The target is the major region of an Orn/Lys/Arg decarboxylase from Methylocaldum marinum, possibly one domain of it. Enzymes of this family remove the carboxyl group from basic amino acids.

Target: MEDRKRTTEARILSHFPEVRTKVLASPEFAAWLSSLTALDVDGETLYLRGGDMLRDKDQVIFEWARQHGLLTDAAISRAMKAEDE

The binder is an antibody Fv. Its heavy-chain residues are written H: and its light-chain residues L:; a residue without a prefix belongs to the target. Numbering runs straight along each chain as shown.

Starting design: VH: QVQLVQSGAEVKKPGSSVKVSCKASGGSILFFVISWVRQAPGQGLEWMGGIFDFLEKANYAQKFQGRVTITADESTSTAYMELSSLRSEDTAVYYCARGHLRDLGGKLVHTSFFDIWGQGTTVTVSS VL: QSALTQPASVSASPGQSITISCTGTSSDIGLYDTVSWYQQHPGKAPKLLIFDVNKRPSGVSHRFSGSKSGNTASLTISGLQAEDEADYYCSSNDSSGNLVFGTGTKVTVL

Structure prediction before any mutation:
């Protein structure tokens, strides 16, 4: 089987395996994942992440890591340079 | 609308294995717990286990531990249930069902209800 | 690990109300507020009616309501109609986080 092309987020995350491990182990991350879906109740939506639905696993991990200070803009820039961009 | 479409009916001999597929059409299974529930003829519903695809974490009912394996393939939005060492008592309709991830007092990767069900797959175990 | 206990059957005439009990323990129904209820017509997959004890998904009739007291949950069907004739199952998480279904109740409309 051919692998899918890696996203920019997957390429950046490959430079920070400890970040991926930390995010996936975080109870706060798991709780946040549970907030991304909801069942409509009597015309009330219990949840919905706005129109910005994250599409793949690496994008979700990357976004959470950035928002929670596990990946800084400087670290991202350094990883982008190293990826021969 | 998301639908869960299961593979077709199976007739199996005792001692063999069966693998049932459950494909989500119209949506991804990545953010959901996909569970398997069976129902023997004239009997009630019995939870077998489920998988939270994002974290690749499966939980199994103790009755089935060691005989059931639940997996998922995010790229095809398909979950699988494989039951080994089949016996006549395993004759049942097997349903897959989608649930939402719940935090149960710090227990993660579980669900509490099933909002979408597959059509069911009849597995008959006979000699 | 034991199934939740439901009455085997309940019957009533059209327009009446019925209540189906679902009894567990302090380690399941008494521990979490995660009781859900399902309707199943013959030959069909179950359909979610109630989740989290008393919450009704969109598209489910307001005739269905849920409640819980101690270790016993209840589903009430008001204004009973012919199409309500089906099997009904409760479920709850147990102390390990796994799901347990009730024994099922056959509702007959007289």

The site combines a greasy helical surface (L24, F29, L33, V60, I61), with K57 and D56 beside it, and a strand around T37 to L39. In the starting design, H:F54 sits on the helical surface, H:H100 reaches T37, and the light chain covers the edge near D42.

Structures and binding changes alike are computed, from a model that scores predicted interfaces; nothing is measured, and real binding is unknown. Each variant is compared with the reference, the best design so far.

## L to Y at position H:101

Problem: H:L101, in CDR-H3, rests against L33 and S34. Does changing it to tyrosine reduce the binder's predicted affinity for the target?

Solution: No, the model raises it, and this variant becomes the reference. H:Y101 now lies against A30, while nearby H:L108 lets go of P27. A larger aromatic ring probably covers the small helix residues better.

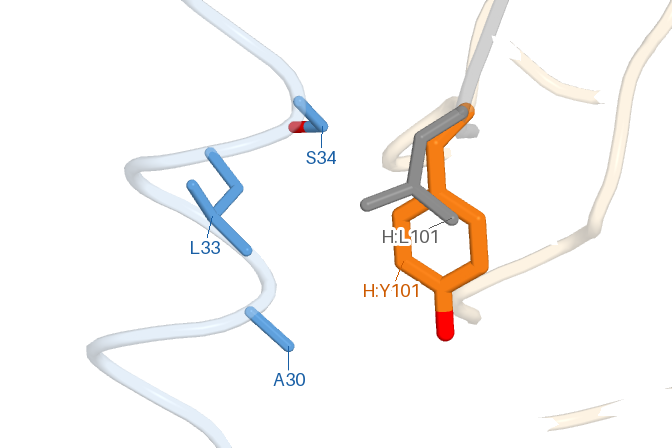
H:L101Y with target residues A30, L33 and S34; old side chain gray, new one orange, target blue. Dashes in these pictures mark polar contacts in a single prediction; some don't hold up in repeat predictions, and the text doesn't count them.

## F to M at position H:54

Problem: H:F54, in CDR-H2, covers F29, L33, K57, V60 and I61, and its backbone hydrogen-bonds to K57. What is your best estimate: does methionine strengthen, weaken or preserve binding?

Solution: It strengthens it, by the model's estimate, and methionine is carried forward. H:M54 keeps the same greasy neighbors but loses the backbone hydrogen bond. H:D53 gains a salt bridge with K57, and H:E74 settles against D56 despite their like charges. Perhaps a flexible, unbranched side chain suits this surface.

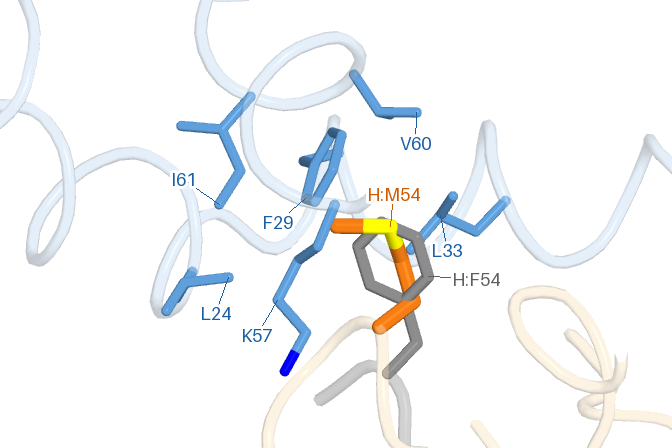
H:F54M with target residues L24, F29, L33, K57, V60 and I61.

## M to V at position H:54

Problem: H:M54 now spans F29, L33, K57, V60 and I61. Suppose valine replaced it: would the variant be expected to beat the reference?

Solution: Probably not; it falls far short in the prediction, and the reference stays. H:V54 touches only L33 and V60. Valine is likely too short to cover the rest.

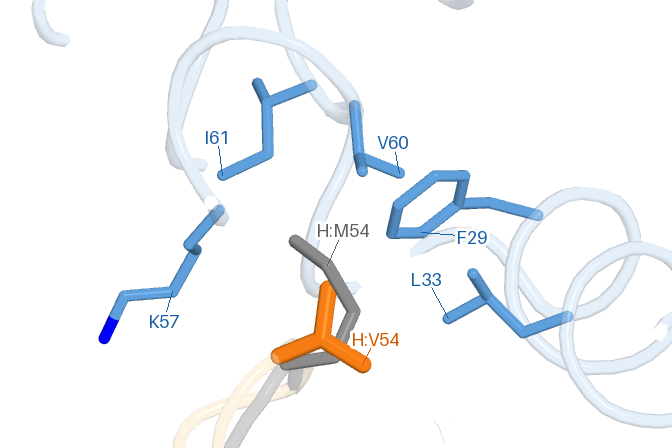
H:M54V with target residues F29, L33, K57, V60 and I61.

## M to L at position H:54

Problem: Leucine is closer to methionine in size. Is it true that putting it in place of H:M54, with its contacts from F29 to I61, would leave predicted binding unaffected?

Solution: No, predicted binding drops, and the reference stands. H:L54 holds F29, L33 and V60 but gives up K57 and I61, and H:F31 loses L33. The shorter, branched side chain probably reaches less of the surface.

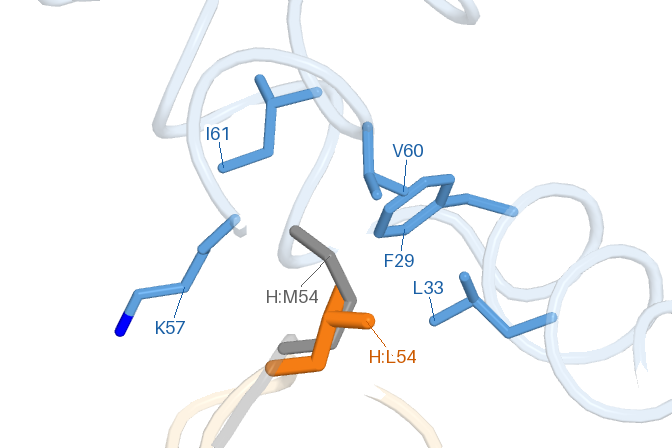
H:M54L with target residues F29, L33, K57, V60 and I61.

## Y to F at position H:101, with D to E at position H:103

Problem: In the reference, H:Y101 only grazes A30 and S34, and H:D103 only grazes S34. Say whether this pair of changes raises predicted binding.

Solution: It doesn't; the prediction is about flat, and neither change is kept. H:F101 sits more firmly on A30 and S34, while H:E103 merely brushes A31 and S34. The firmer contact brings no visible gain, and the pair can't be separated.

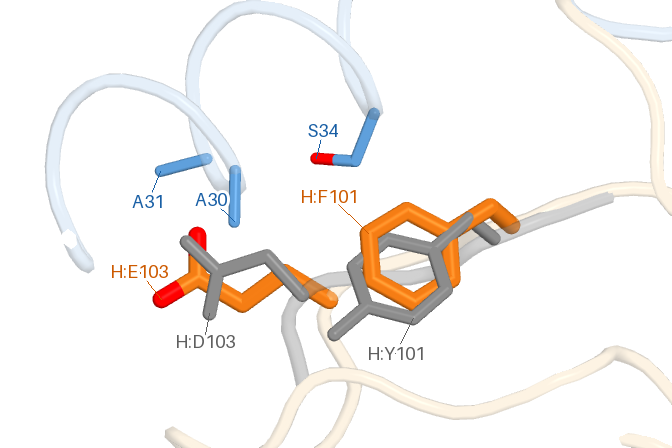
H:Y101F and H:D103E with target residues A30, A31 and S34.

## H to D at position H:100

Problem: H:H100, in CDR-H3, hydrogen-bonds to T37. Does aspartate here cost us anything in predicted binding?

Solution: Yes, a great deal is lost, and histidine remains. The model finds no reliable placement for this variant, so there are no new contacts to read. Aspartate is shorter and negatively charged, and either trait could be at fault.

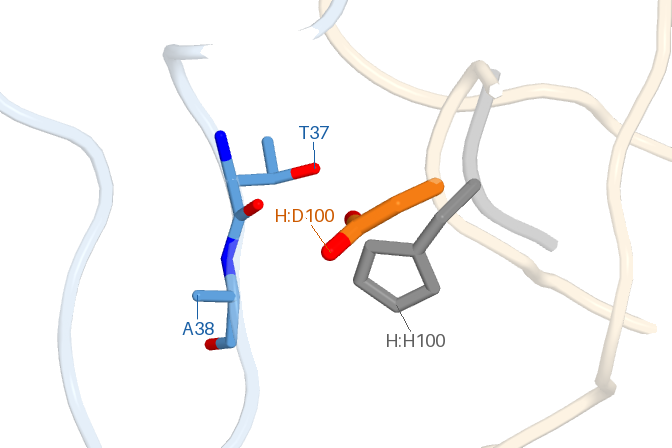
H:H100D, laid onto the earlier design's pose, with target residues T37 and A38.

## F to N at position H:52

Problem: H:F52, in CDR-H2, lies against L33. Does asparagine reduce the binder's modelled affinity?

Solution: Yes, it reduces it, and phenylalanine stays. H:N52 has no steady contact with the target. A small polar side chain is likely a poor partner for greasy L33.

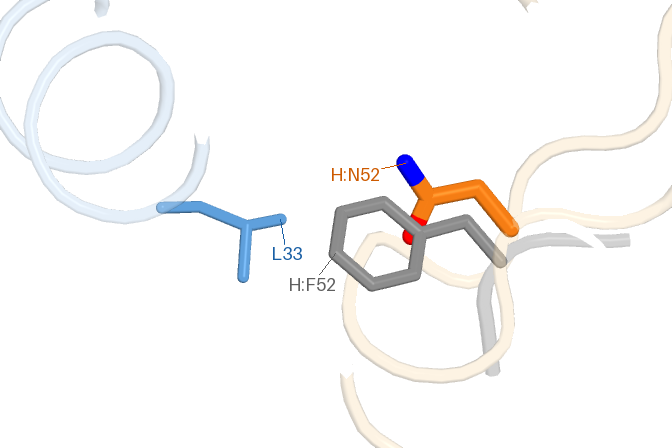
H:F52N with target residue L33.

## L to K at position H:30, with K to Y at position L:55

Problem: H:L30, in CDR-H1, sits against D56 and K57, while L:K55, in CDR-L2, has no steady contact. Would you estimate that the pair strengthens, weakens or preserves binding?

Solution: It weakens it, and by a wide margin in the prediction; neither change is kept. The model can't place this variant reliably. H:K30 would bring a positive charge near K57, a possible cause, but D56 is there too and the pair can't be untangled.

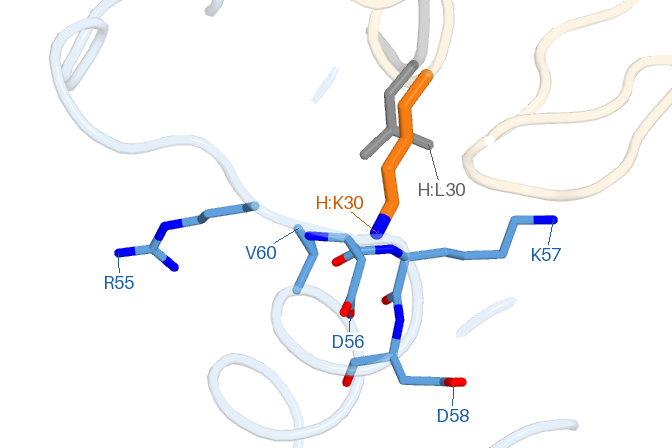
H:L30K, laid onto the earlier design's pose, with target residues R55, D56, K57, D58 and V60.

## Y to K at position H:101

Problem: H:Y101 still only grazes A30 and S34. If lysine took its place, would the variant be expected to beat the reference?

Solution: Probably not; the two come out about even, and tyrosine stays. H:K101 hydrogen-bonds to S34 and rests against it, while H:L108 loses A30. The gain and the loss may offset each other.

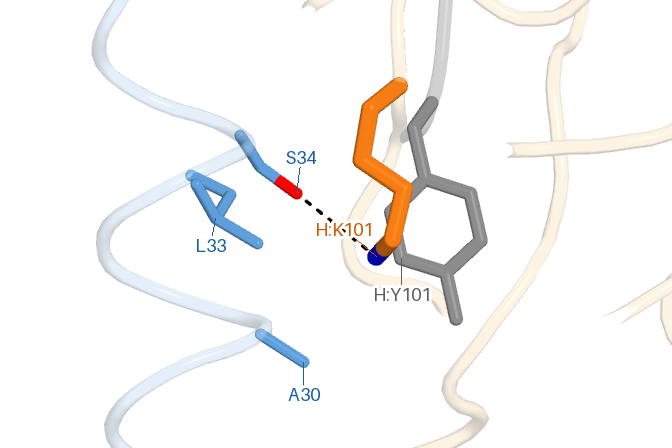
H:Y101K with target residues A30, L33 and S34.

## M to D at position H:54

Problem: H:M54 covers F29, L33, K57, V60 and I61. Is it true that aspartate would leave predicted binding unaffected?

Solution: No, it falls sharply, and methionine stays. The model offers no trustworthy pose. Aspartate could in principle pair with K57, but a charge among so many greasy residues is probably costly.

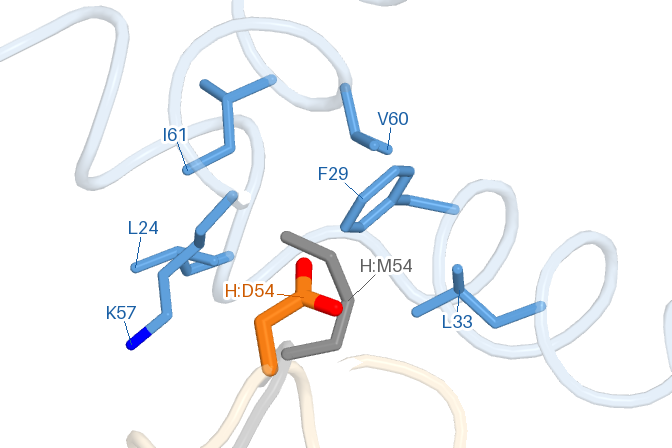
H:M54D, laid onto the earlier design's pose, with target residues L24, F29, L33, K57, V60 and I61.

## H to Q at position H:100, with Y to F at position H:101

Problem: H:H100 hydrogen-bonds to T37, and H:Y101 grazes A30 and S34. Say whether changing them together raises predicted binding.

Solution: It does, and both changes join the reference. H:Q100 hydrogen-bonds to T37, side chain and backbone, and also touches L46. H:F101 rests on A30 and S34. Nearby, H:R98 hydrogen-bonds to the backbone of L46, H:F113 reaches L46 and H:D115 meets T45. Glutamine's neutral, polar side chain may suit T37, but the credit can't be divided.

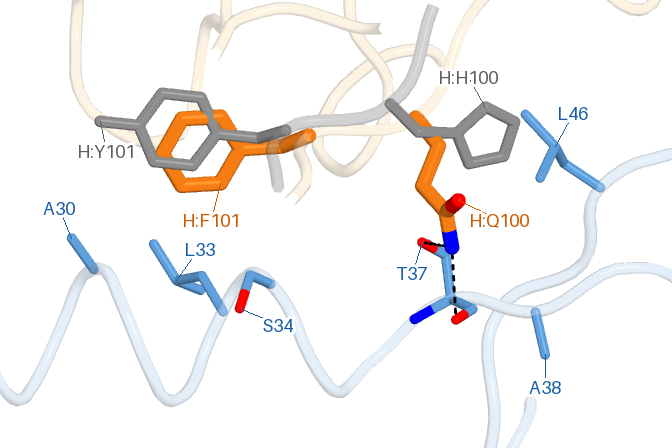
H:H100Q and H:Y101F with target residues A30, L33, S34, T37, A38 and L46.

## T to D at position H:111

Problem: H:T111, in CDR-H3, has no steady contact with the target. Does aspartate there cost us anything in predicted binding?

Solution: Yes, some is lost, and threonine stays. H:D111 touches nothing either, yet H:R98 and H:D115 lose their hydrogen bonds to the backbone of L46, and H:D115 leaves T45. The new negative charge may disturb the loop, though the contacts don't show how.

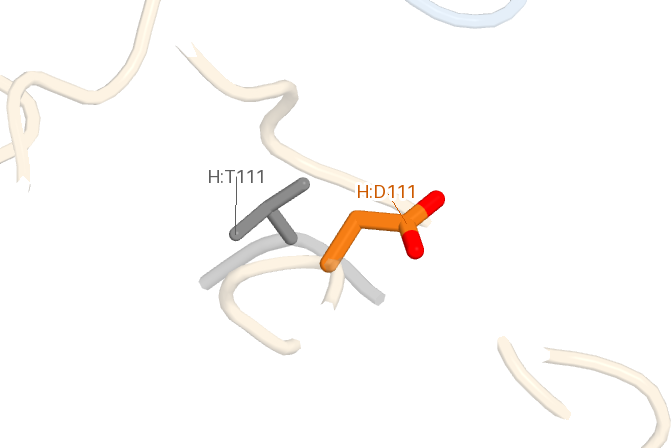
H:T111D, with no target residue close enough to be drawn.

## R to T at position H:98

Problem: H:R98 hydrogen-bonds to the backbone of L46. Does threonine reduce the binder's predicted affinity?

Solution: Yes, it reduces it, and arginine stays. H:T98 has no steady contact, probably because it is too short. The whole pose shifts: H:Q100 gains A38, but H:F31 loses L33 and L36, and H:F32 loses T37.

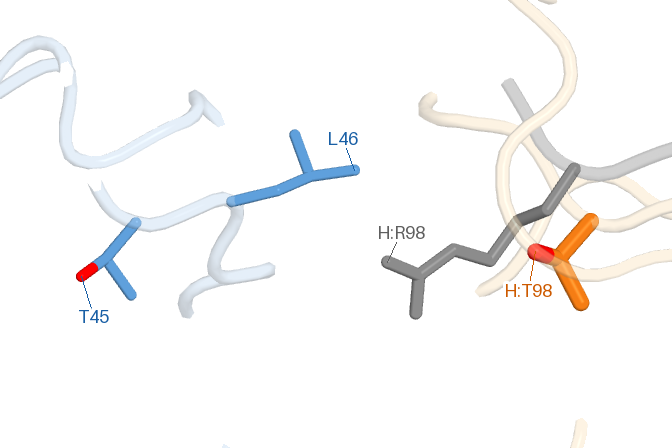
H:R98T with target residues T45 and L46.

## Q to Y at position H:100

Problem: H:Q100 hydrogen-bonds to T37 and lies against L46. By your best estimate, does tyrosine strengthen, weaken or preserve binding?

Solution: It weakens it severely, by the model's estimate, and glutamine stays. No dependable pose emerges, so the cause is unseen. Tyrosine's bulky ring may not fit where glutamine does.

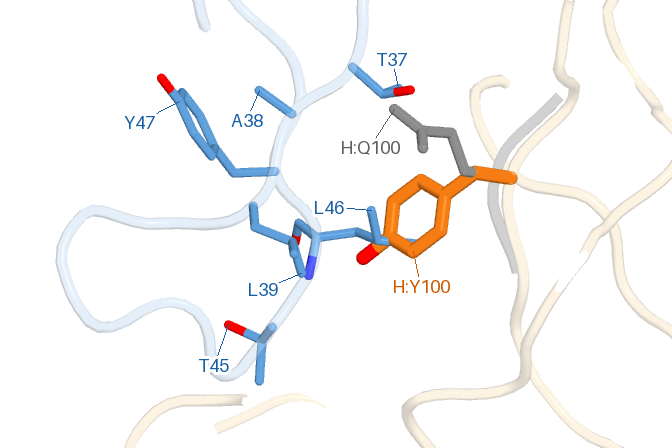
H:Q100Y, laid onto the earlier design's pose, with target residues T37, A38, L39, T45, L46 and Y47.

## F to Y at position H:113

Problem: H:F113, in CDR-H3, rests against L39 and L46. With tyrosine there, would the variant be expected to beat the reference?

Solution: Probably not; it falls short in the prediction, and phenylalanine stays. H:Y113 loses steady contact, the pose shifts, and H:F31 and H:F32 again drop L33, L36 and T37. The added hydroxyl is probably unwelcome between leucines.

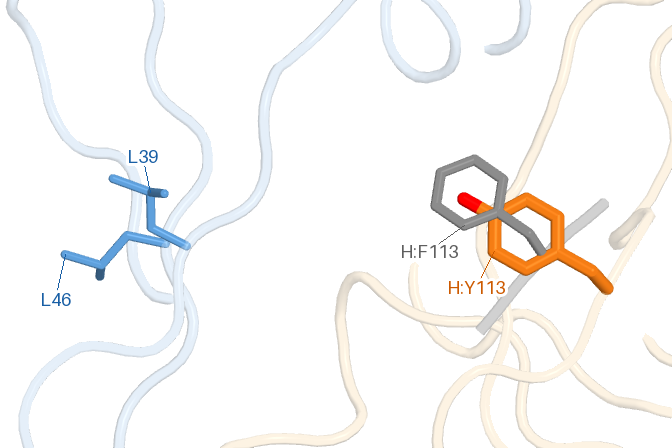
H:F113Y with target residues L39 and L46.

## G to K at position H:99

Problem: H:G99 just brushes L46. Is it true that lysine would leave predicted binding unaffected?

Solution: No, it drops steeply, and glycine stays. The model finds no convincing pose. A long, charged side chain probably has no room where glycine had none at all.

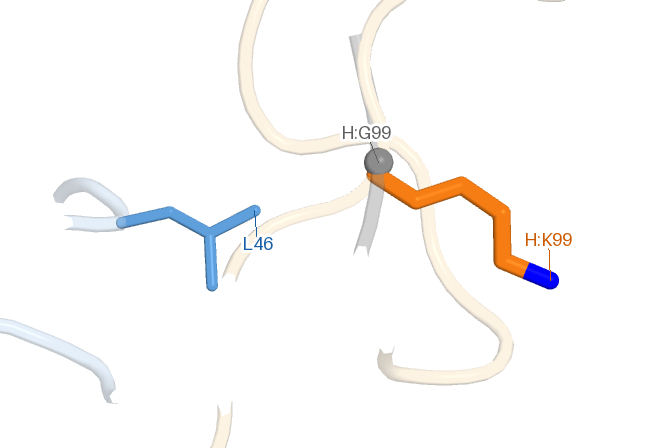
H:G99K, laid onto the earlier design's pose, with target residue L46.

## The design that remains

The best design carries F to M at H:54, H to Q at H:100 and, by way of tyrosine, L to F at H:101. It is predicted to bind far better than the start.

Final design: VH: QVQLVQSGAEVKKPGSSVKVSCKASGGSILFFVISWVRQAPGQGLEWMGGIFDMLEKANYAQKFQGRVTITADESTSTAYMELSSLRSEDTAVYYCARGQFRDLGGKLVHTSFFDIWGQGTTVTVSS VL: QSALTQPASVSASPGQSITISCTGTSSDIGLYDTVSWYQQHPGKAPKLLIFDVNKRPSGVSHRFSGSKSGNTASLTISGLQAEDEADYYCSSNDSSGNLVFGTGTKVTVL

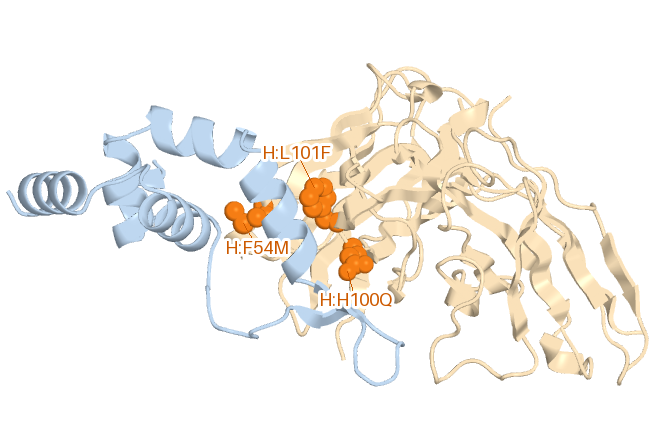
The whole final complex, target pale blue and binder pale orange, with side chains that differ from the start as orange spheres.

## What this target wants from a binder

On the helical surface, the predictions favor a long, flexible, greasy side chain at H:54: methionine outranks phenylalanine, leucine, valine and, by far, aspartate. H:52 should stay aromatic rather than become asparagine. Around K57, acidic H:D53 and H:E56 form salt bridges in the final model, though neither was varied. Greasy H:L30 looks worth keeping, with doubt, since its replacement came with a light-chain change.

At the strand, H:100 appears to want a neutral, polar side chain that can bond with T37. Glutamine did well alongside a change at H:101, while aspartate and tyrosine fared very badly. H:R98 should keep its reach to the backbone of L46, H:F113 its purely greasy ring, and H:G99 its lack of a side chain.

H:101 is more forgiving: tyrosine improves on leucine, lysine matches tyrosine, and phenylalanine appears only in pairs. Avoid charge on the greasy surface, bulk at H:99 and H:100, and a new acid at H:111, which does harm without touching the target.